# Mutating an antibody Fv against the VapC endonuclease

The target was the tRNA(fMet)-specific endonuclease VapC from Granulicella aggregans, and the starting design was a 232-residue antibody Fv. Every structure and binding effect described here was computed, not measured.

Target sequence: MIQQRQYMLDTNMASYIIKGTHPNVSSRLTQVPMDQLLISAVTEGELIYGLERKPNATALRRLVESFLQIVTVLPWDSVVARVYGTVRANLETQGTPMGNLDTMIGAHSLAVGAVVVTHDKAFRHIFGLQLEDWTV

Starting design: VH: QVQLQESGPGLVKPSETLSLTCTVSGGSISSYSSSWVRQPPGKGLEWIGYIYDGVNTNYNPSLKSRLTISVDMSKSQFSLTLSSATAADTAVYYCARKYNSFDVPRRYYWGQGTLVTVSS VL: DIVMTQSPLSLPVTPGEPASISCRSSQSLSENSALLQLAWYLQKPGQSPQLLIYLVYRRDSGVPDRFSGSGSGTDFTLKISRVEAEDVGVYYCMQSEDYPRTFGQGTRLEIK

Backbone model:
């Protein structure tokens, strides 16, 4: 039986949804069943960081809460960490480095067999990773 | 399995303080929001307020001057007090918590409700 | 306060037939349409409320797909494609876009 596709949103995509700045992303989000929408715990951490920088932003906090209701947050565990080590080393050997957090997210998507949803073309350098860009 | 249970006196005299406790089992109380909702007999639902992160509160303005919501981490409980009770405070009181982590099903959990009557 | 107005207030339905409940807000709730905080609850007789729909259109876990939600701006609708006996109870819409959070007055769904 073919398993349904899983989508891991990167941090920028999550931000676009939360801020409501990209109609194509929001439209595509509403078409995907909730059990197919993932984020890494790394992305959750980035969202919480954004809230902590703006402690009086109660409206933003409610939006982040609403977003977290529609995605599954996956833990970044030892299995993912081993994939990350390989991915990072390969990117360095290729001369195509990425930011550390983006590399962690890309490795996470690869490890769970998800399509990474991103506008950042740097993710193409991760061997075996499937990408979609919901901004287009 | 997360469960919530309201407890407290079913009868409160006018001008006294209405006090309720919600006991949480099967899940952590240390994060997420803890809420109170009430329903006067035969009427609709009214949001009372919530507390999140153990310290940050948001109260219905109509109740704010009389209302306190607090958390006791050591007993896995959160509480409601409403001072200067009147007959208008007679209602079924519900506690509720929202969970949104991978280790507890992502949903709202409600207690069974407890009737509090304010009468002399 | 944002007033939520439901119609009808009483809804007798023949089993197997569709049902539709309207909820209208006193002001637009459209700040972010993908994350618009409008929910529907069902309170079955003698029970606490249970969440059916959140964010206008998303079903809560375990809610049958005969329930669907839609709407934008000030007008929101809950639809039941085929009413079953266990659907009896009072349906409430609730907004969390602004404080205080407010409920509609309720729609009592009954079997004819």
């Amino acid at each position: 039986m073919i398993q349904q596709r899983q989508y891991m949103l990167d941090t920028n995509m999550a931000s676009y949804i939360i801020k409501g700045t990209h109609p194509n992303v929001s439209s595509r989000l509403t078409q995907v069943p909730m059990d197919q929408l993932l984020i890494s715990a790394v992305t959750e951490g980035e969202l919480i960081y954004g809230l902590e920088r703006k402690p009086n932003a109660t409206a933003l906090r409610r939006l982040v809460e609403s977003f977290l209701q529609i995605v599954t947050v996956l833990p970044w565990d030892s299995v993912v960490a081993r994939v990350y080590g390989t991915v990072r080393a390969n990117l360095e050997t290729q001369g195509t480095p990425m930011g550390n957090l983006d590399t962690m997210i890309g490795a996470h998507s690869l490890a769970v067999g998800a399509v990474v949803v991103t506008h950042d073309k740097a993710f193409r350098h991760i061997f075996g990773l499937q990408l979609e860009d919901w901004t287009v | 399995q997360v469960q919530l249970q309201e407890s407290g006196p079913g009868l409160v005299k006018p001008s006294e303080t209405l006090s309720l406790t919600c006991t949480v089992s099967g899940g952590s109380i240390s994060s997420y929001s803890s809420s109170w909702v009430r329903q006067p007999p035969g009427k609709g639902l009214e949001w009372i307020g919530y507390i999140y992160d153990g310290v940050n509160t948001n109260y219905n303005p109509s109740l704010k001057s009389r209302l306190t919501i607090s958390v006791d981490m050591s007993k896995s409980q959160f509480s409601l007090t409403l001072s200067s009770a009147t007959a208008a405070d007679t209602a079924v009181y519900y506690c509720a918590r929202k969970y949104n982590s991978f280790d507890v099903p992502r949903r709202y959990y409600w207690g069974q409700g407890t009737l509090v009557t304010v009468s002399s | 306060d944002i007033v939520m107005t439901q119609s009808p207030l009483s809804l007798p339905v023949t089993p197997g037939e569709p049902a539709s409940i309207s909820c209208r807000s006193s002001q637009s709730l459209s700040e972010n349409s993908a994350l618009l905080q409008l929910a529907w609850y069902l309170q079955k007789p003698g029970q606490s409320p249970q969440l059916l729909i959140y964010l206008v259109y998303r079903r809560d876990s375990g809610v049958p797909d005969r329930f669907s939600g839609s709407g934008s701006g000030t007008d929101f609708t809950l639809k039941i494609s085929r009413v079953e006996a266990e659907d009896v109870g009072v349906y409430y819409c609730m907004q969390s876009e602004d404080y205080p959070r407010t409920f509609g007055q309720g729609t009592r769904l009954e079997i004819k």

The starting Fv could not be placed reliably on the target, so there were no trustworthy contacts to begin from. Each mutant was built on the running best and compared with it. Antibody residues are marked heavy or light and numbered sequentially along each chain.

## 1. Heavy K98R/light R58K

Heavy K98R/light R58K scored below the starting design. These mutations, in CDR-H3 and CDR-L2, each traded one basic side chain for another. Neither design had a dependable placement, so contacts could not explain the difference.

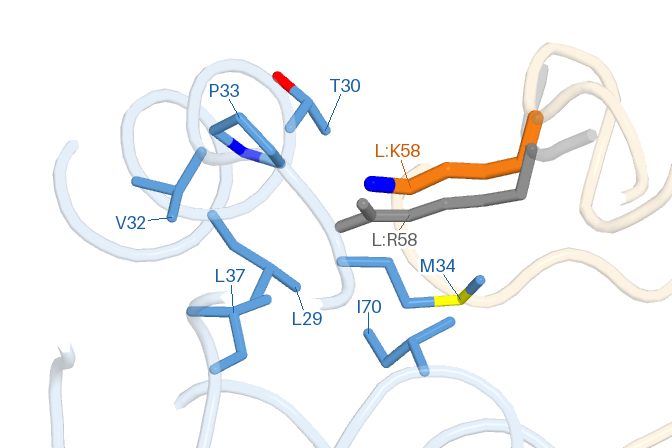
Light R58K near target L29, T30, V32 and M34, with the old side chain gray, the new one orange and target residues blue. In every panel, a dashed line is a polar contact in that particular model; the discussion ignores those that don't recur across predictions.

## 2. Light Q37L/Y99H

Light Q37L/Y99H was less likely to bind, by the model. An amide in CDR-L1 became a hydrocarbon, and a tyrosine in CDR-L3 became the smaller histidine. The binding mode remained unresolved.

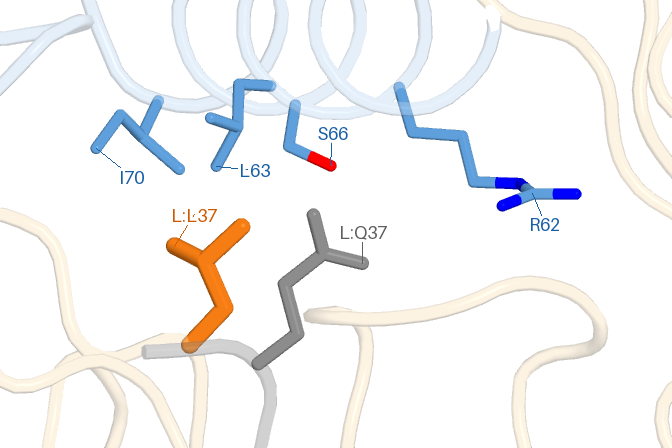
Light Q37L with target R62, L63, S66 and I70.

## 3. Light Q37L

Light Q37L alone was also inferior by the score. Leucine cannot make glutamine's side-chain hydrogen bonds, but with the Fv still unplaced, no particular bond could be blamed.

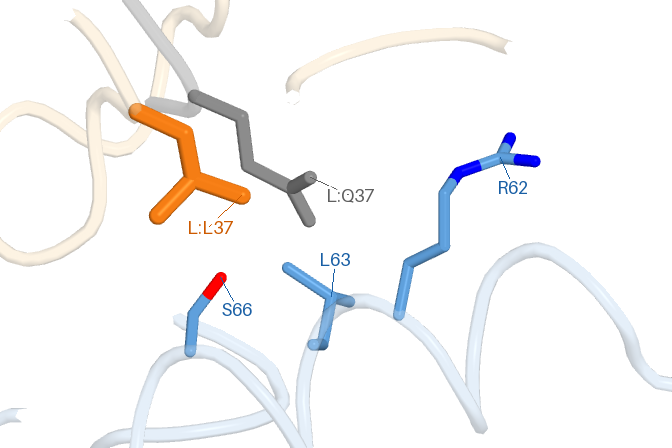
Light Q37L with target R62, L63 and S66.

## 4. Light N32L/S96H

Light N32L/S96H gave a predicted loss. It removed a polar amide from CDR-L1 and added a ring to CDR-L3. The model again offered no reliable interface in which to read either mutation.

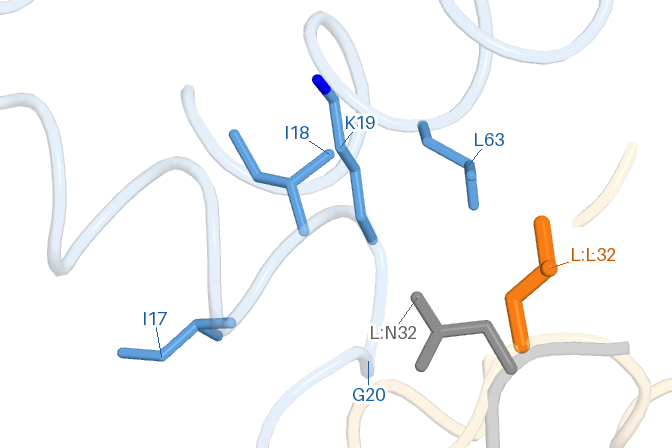
Light N32L beside target I17, I18, K19 and G20.

## 5. Heavy R106S/light L35T/light R58Y

Heavy R106S/light L35T/light R58Y was expected to reduce affinity. It took positive charges from CDR-H3 and CDR-L2 and made a CDR-L1 leucine smaller and more polar. The orientation stayed uncertain, and the starting design remained the running best.

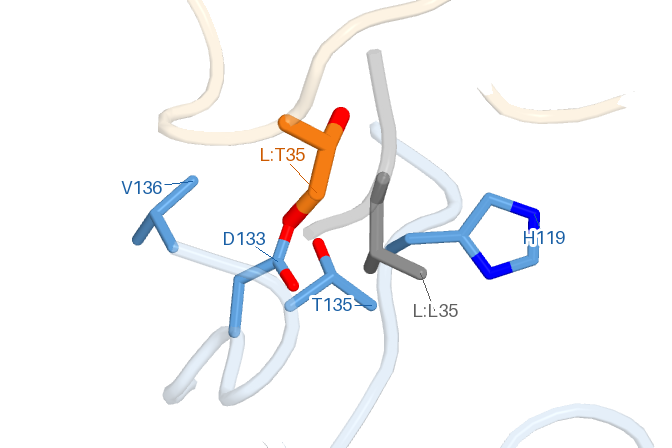
Light L35T with target H119, D133, T135 and V136, the old binder superposed on the new pose.

## 6. Heavy F102V

Heavy F102V scored about level with the starting design and was not kept. Replacing this CDR-H3 ring with a small branched side chain left the Fv without a settled position.

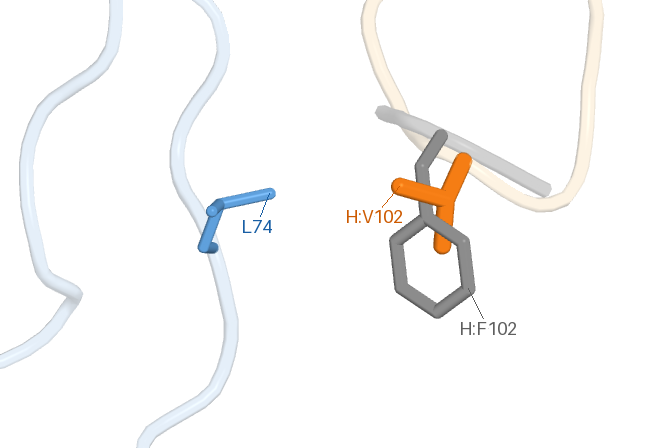
Heavy F102V near target L74, the old binder superposed on the new pose.

## 7. Heavy S30N/Y52W

Heavy S30N/Y52W was superior by the score and became the running best. The Fv now took a definite position. Heavy W52 in CDR-H2 lay against target L51 and R61, whereas heavy N30 in CDR-H1 found no consistent partner.

A broad indole is well suited to covering a leucine and the aliphatic stem of an arginine. The tryptophan was therefore the likelier contributor, although it was not tested alone.

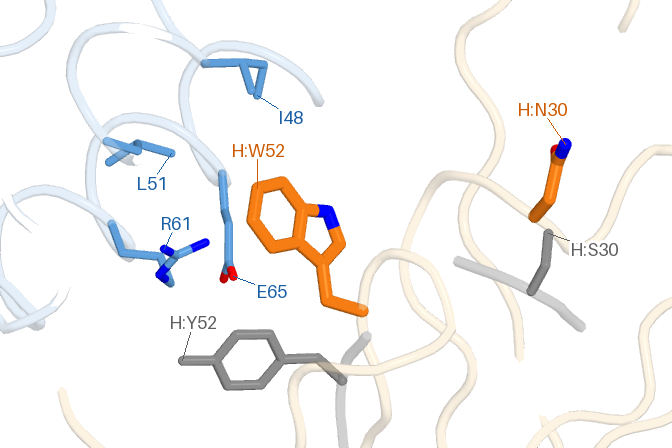
Heavy Y52W and S30N with target I48, L51, R61 and E65.

## 8. Heavy S33Y/heavy F102R/light S33F

Heavy S33Y/heavy F102R/light S33F was expected to enhance affinity, and all three mutations were carried forward. Neither serine, in CDR-H1 or CDR-L1, had held a lasting contact. Heavy Y33 now leaned on target E65 and Q69 and hydrogen-bonded to the E65 backbone, while light F33 covered target S26, S27 and T30 on another helix.

Heavy F102 had rested on target P75. Arginine instead lay along target L74 and hydrogen-bonded to Q6, using both its greasy stem and its polar tip. Heavy R106 also met target T72, although heavy W52 left R61. The wider footprint plausibly explained the predicted gain, but no single mutation could take the credit.

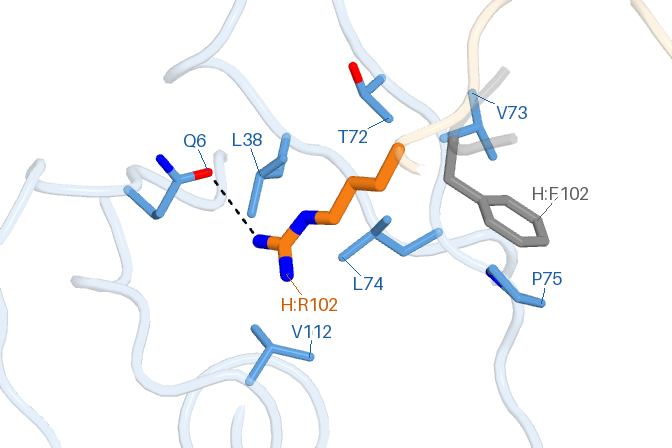
Heavy F102R among target Q6, L38, T72, L74 and P75.

## 9. Heavy N56D/light A34P/light Q37L

Heavy N56D/light A34P/light Q37L scored below the running best. Heavy N56 in CDR-H2 had only grazed target R61, and aspartate formed a salt bridge there while also approaching the like-charged E65. Light P34 extended alanine's contact with target S26 to I17 and L29. Light L37 still touched target S66 but gave up glutamine's hydrogen bonds to S66 and Q69.

Elsewhere, heavy N100 gained hydrogen bonds to the target backbone, while heavy R106 and light N32 lost theirs to M34 and I17, respectively. The lost polar contacts may have outweighed the additions.

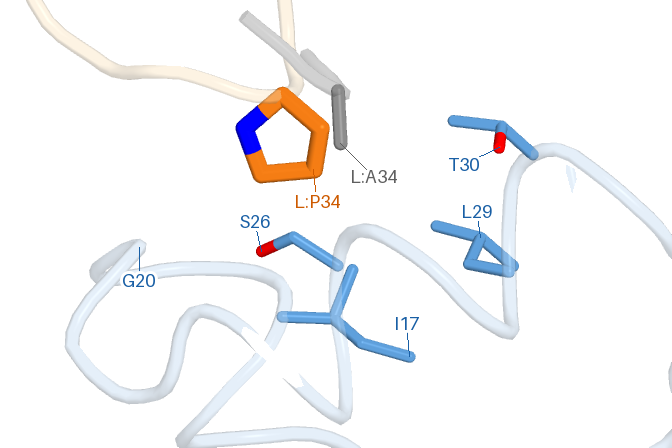
Light A34P with target I17, S26, L29 and T30.

## 10. Light F33Y/S96Y/D98R

Light F33Y/S96Y/D98R produced a large predicted loss. Light F33 had covered target S26, S27 and T30, and light S96 and D98 in CDR-L3 had been at the fringe of target R62. The mutant could no longer be placed reliably.

Turning an aspartate into an arginine near target R62 could have caused repulsion, but the added hydroxyl at light 33 or the bulk at light 96 might also have been responsible.

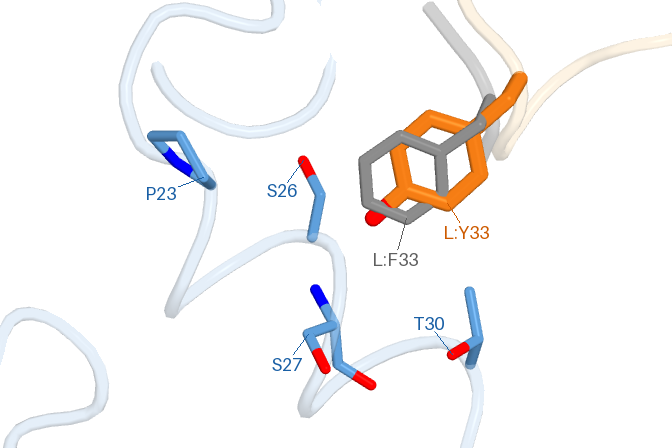
Light F33Y with target P23, S26, S27 and T30.

## 11. Heavy Y32K/heavy N56D/light Y99Q

Heavy Y32K/heavy N56D/light Y99Q was more likely to bind, by the model, and became the running best. Heavy Y32 in CDR-H1 had touched target E44 and V73, whereas lysine had no stable partner. Heavy D56 traded asparagine's marginal contact with target R61 for a position near E65, hardly a favorable pairing. Light Q99 settled against target R62, which tyrosine had only skimmed.

Light R58 picked up target M34, but heavy R106 left V71 and T72, and light E97 lost a backbone hydrogen bond to R62. These mixed changes did not clearly explain the outcome.

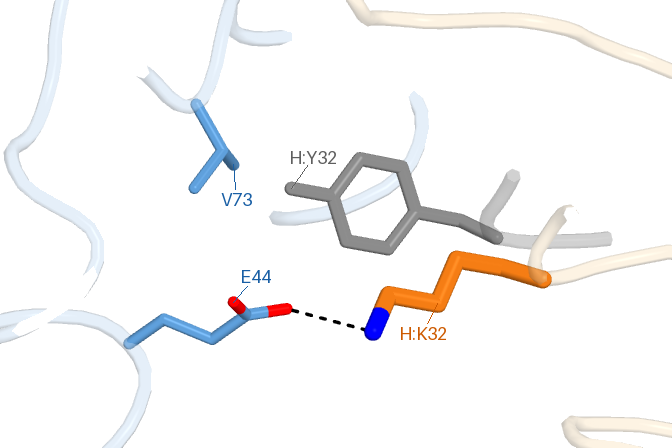
Heavy Y32K with target E44 and V73.

## 12. Light A34P/R101F

Light A34P/R101F was inferior by the score. Proline added target L29 to alanine's contact with S26. In CDR-L3, light R101 had just brushed target Q69, and phenylalanine made no persistent contact.

Light N32 lost its hydrogen bond to the target I17 backbone, as in the earlier proline mutant. Light F33 also slipped from target S27, and light Q99 from R62. Proline restricts the backbone and may have bent CDR-L1 at its neighbors' expense.

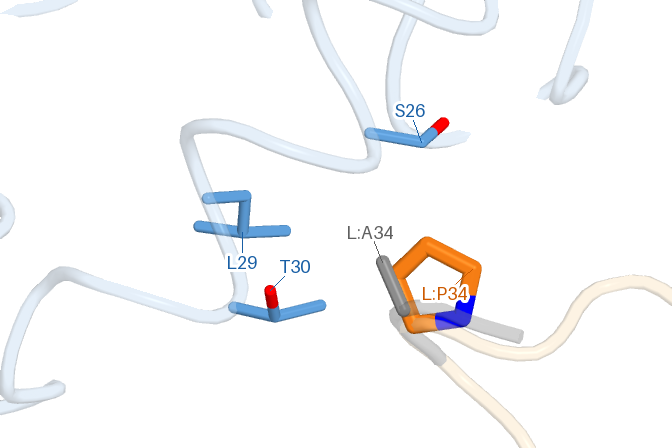
Light A34P with target S26, L29 and T30.

## 13. Heavy R106S

Heavy R106S scored far below the running best. The arginine had lain across target M34 and I70 and hydrogen-bonded to the I70 backbone. Serine kept none of this, and the Fv shifted.

Some contacts appeared, including light L35 with target L63, but heavy Y33, Y50 and W52 lost interactions with target Q69, E65 and L68, respectively. The long CDR-H3 side chain seemed to brace the heavy chain's hold on that helix.

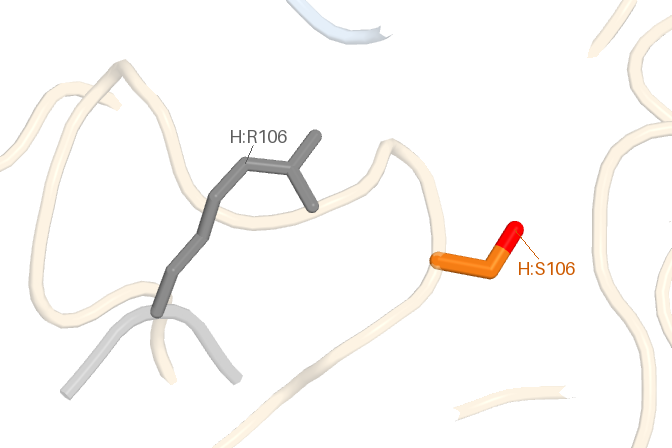
Heavy R106S, the old binder superposed on the new pose, with no target residue close enough to draw.

## 14. Heavy Y33R

Heavy Y33R brought a predicted gain and was kept. Tyrosine had been resting on target Q69 and hydrogen-bonding to it. Arginine lay along both target E65 and Q69, formed a salt bridge with E65 and bonded to Q69 through its own backbone. Heavy K32 also came against target Q69.

These target residues sit one helical turn apart, and arginine probably suited them because it could cover both while pairing with the acid.

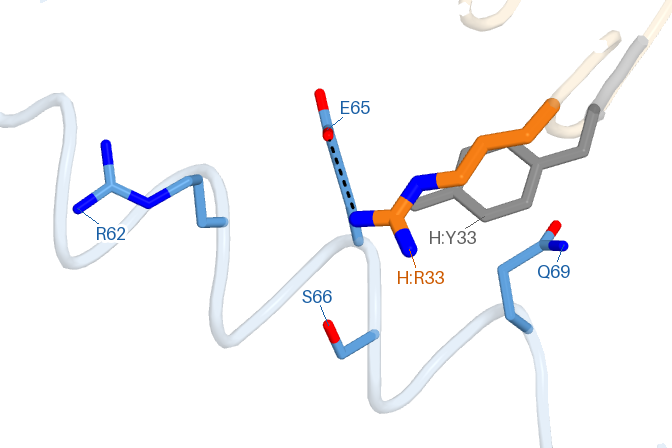
Heavy Y33R with target R62, E65, S66 and Q69.

## 15. Heavy R33K

Heavy R33K was expected to reduce affinity sharply. Lysine preserved the salt bridge with target E65 but lost arginine's close fit against E65 and Q69, along with the backbone hydrogen bond. Heavy K32, Y50 and W52 also lost contacts on this helix, while light L35 and Y54 gained some.

Charge alone was apparently insufficient. The flat guanidinium, like the earlier tyrosine ring, may have supplied a contact surface that lysine lacked.

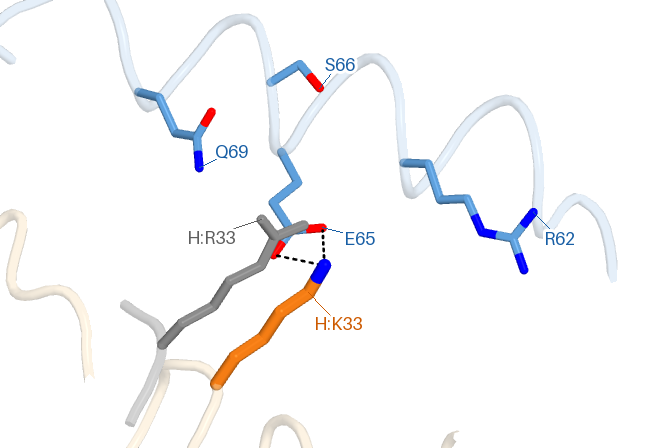
Heavy R33K with target R62, E65, S66 and Q69.

## 16. Heavy K98Q

Heavy K98Q was much less likely to bind, by the model. Lysine, at the base of CDR-H3, had scarcely reached target Q69, whereas glutamine lay against it and made a hydrogen bond.

However, heavy K32 lost its contact with target Q69, and heavy R33 lost its backbone bond to the same residue. Light L35, Q37 and Y54 gained contacts, but these evidently did not compensate. The new amide may have competed with CDR-H1 for Q69, or the lysine may have supported the loops.

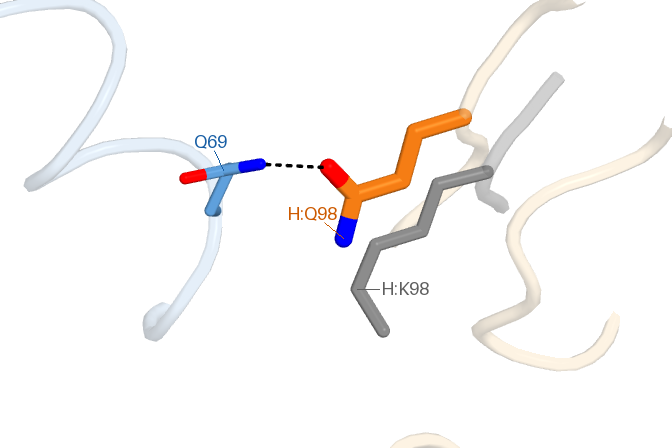
Heavy K98Q beside target Q69.

## 17. Light R101F

Light R101F scored above the running best and was kept. Neither side chain had a sustained target contact. Heavy D56 moved its salt bridge from target R61, which it had acquired by this stage, to R62, and light Q99 left R62. The effect appeared indirect, and the contacts did not settle its cause.

This result pointed to proline as the liability in light A34P/R101F, although that mutant had a different residue at heavy 33.

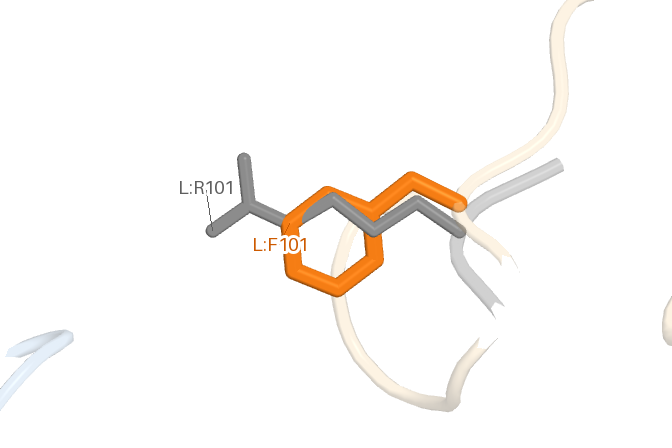
Light R101F, with no target residue close enough to draw.

## The final design

The light R101F mutant was the overall best. It scored far above the starting design and had a confidently predicted interface. It carried heavy S30N/Y32K/S33R/Y52W/N56D/F102R and light S33F/Y99Q/R101F.

Final design: VH: QVQLQESGPGLVKPSETLSLTCTVSGGSINSKRSSWVRQPPGKGLEWIGYIWDGVDTNYNPSLKSRLTISVDMSKSQFSLTLSSATAADTAVYYCARKYNSRDVPRRYYWGQGTLVTVSS VL: DIVMTQSPLSLPVTPGEPASISCRSSQSLSENFALLQLAWYLQKPGQSPQLLIYLVYRRDSGVPDRFSGSGSGTDFTLKISRVEAEDVGVYYCMQSEDQPFTFGQGTRLEIK

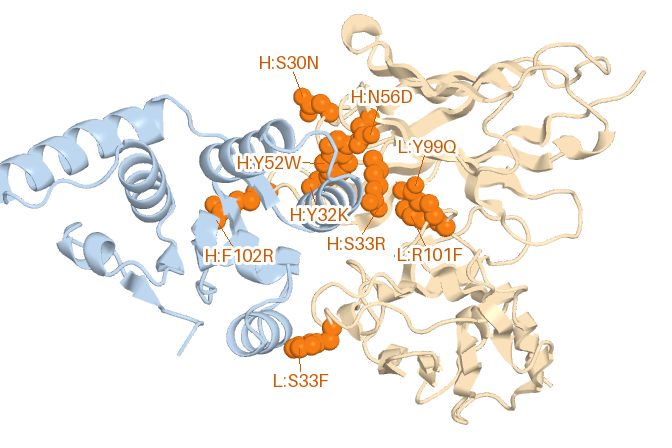
The whole final complex, with the target pale blue, the binder pale orange and side chains that differ from the start as orange spheres.

## What the predictions favored

The modelled interface centered on the target helix running through R62 to I70. The predictions favored arginine at heavy 33, pairing with target E65 and lying against Q69. Around it, heavy Y50 hydrogen-bonded to E65, heavy W52 covered E65 and L68, and heavy D56 paired with R62. Heavy K32 and N100 offered polar groups to the target backbone at the helix end.

Long side chains with polar tips suited the adjoining strands. Heavy R102 lay on target L38 and L74 and bonded to Q6, while heavy R106 finished against D35 and bonded to T72.

The light chain mostly supplied nonpolar cover: light F33 and A34 on the target helix bearing S26, light L35 on target I17 and F67, and light Y54, L55 and Y57 across target T30, M34 and I70. Light N32 and R58 added hydrogen bonds to the target backbone. Phenylalanine was preferred to arginine at light 101 despite making no steady contact.

The predictions argued most strongly against lysine at heavy 33, serine at heavy 106 and glutamine at heavy 98. They also disfavored leucine at light 37 and, less certainly, proline at light 34 and a positive charge near target R62. Overall, they favored preserving the shared grip on target E65 and Q69 over adding a local contact that disturbed it.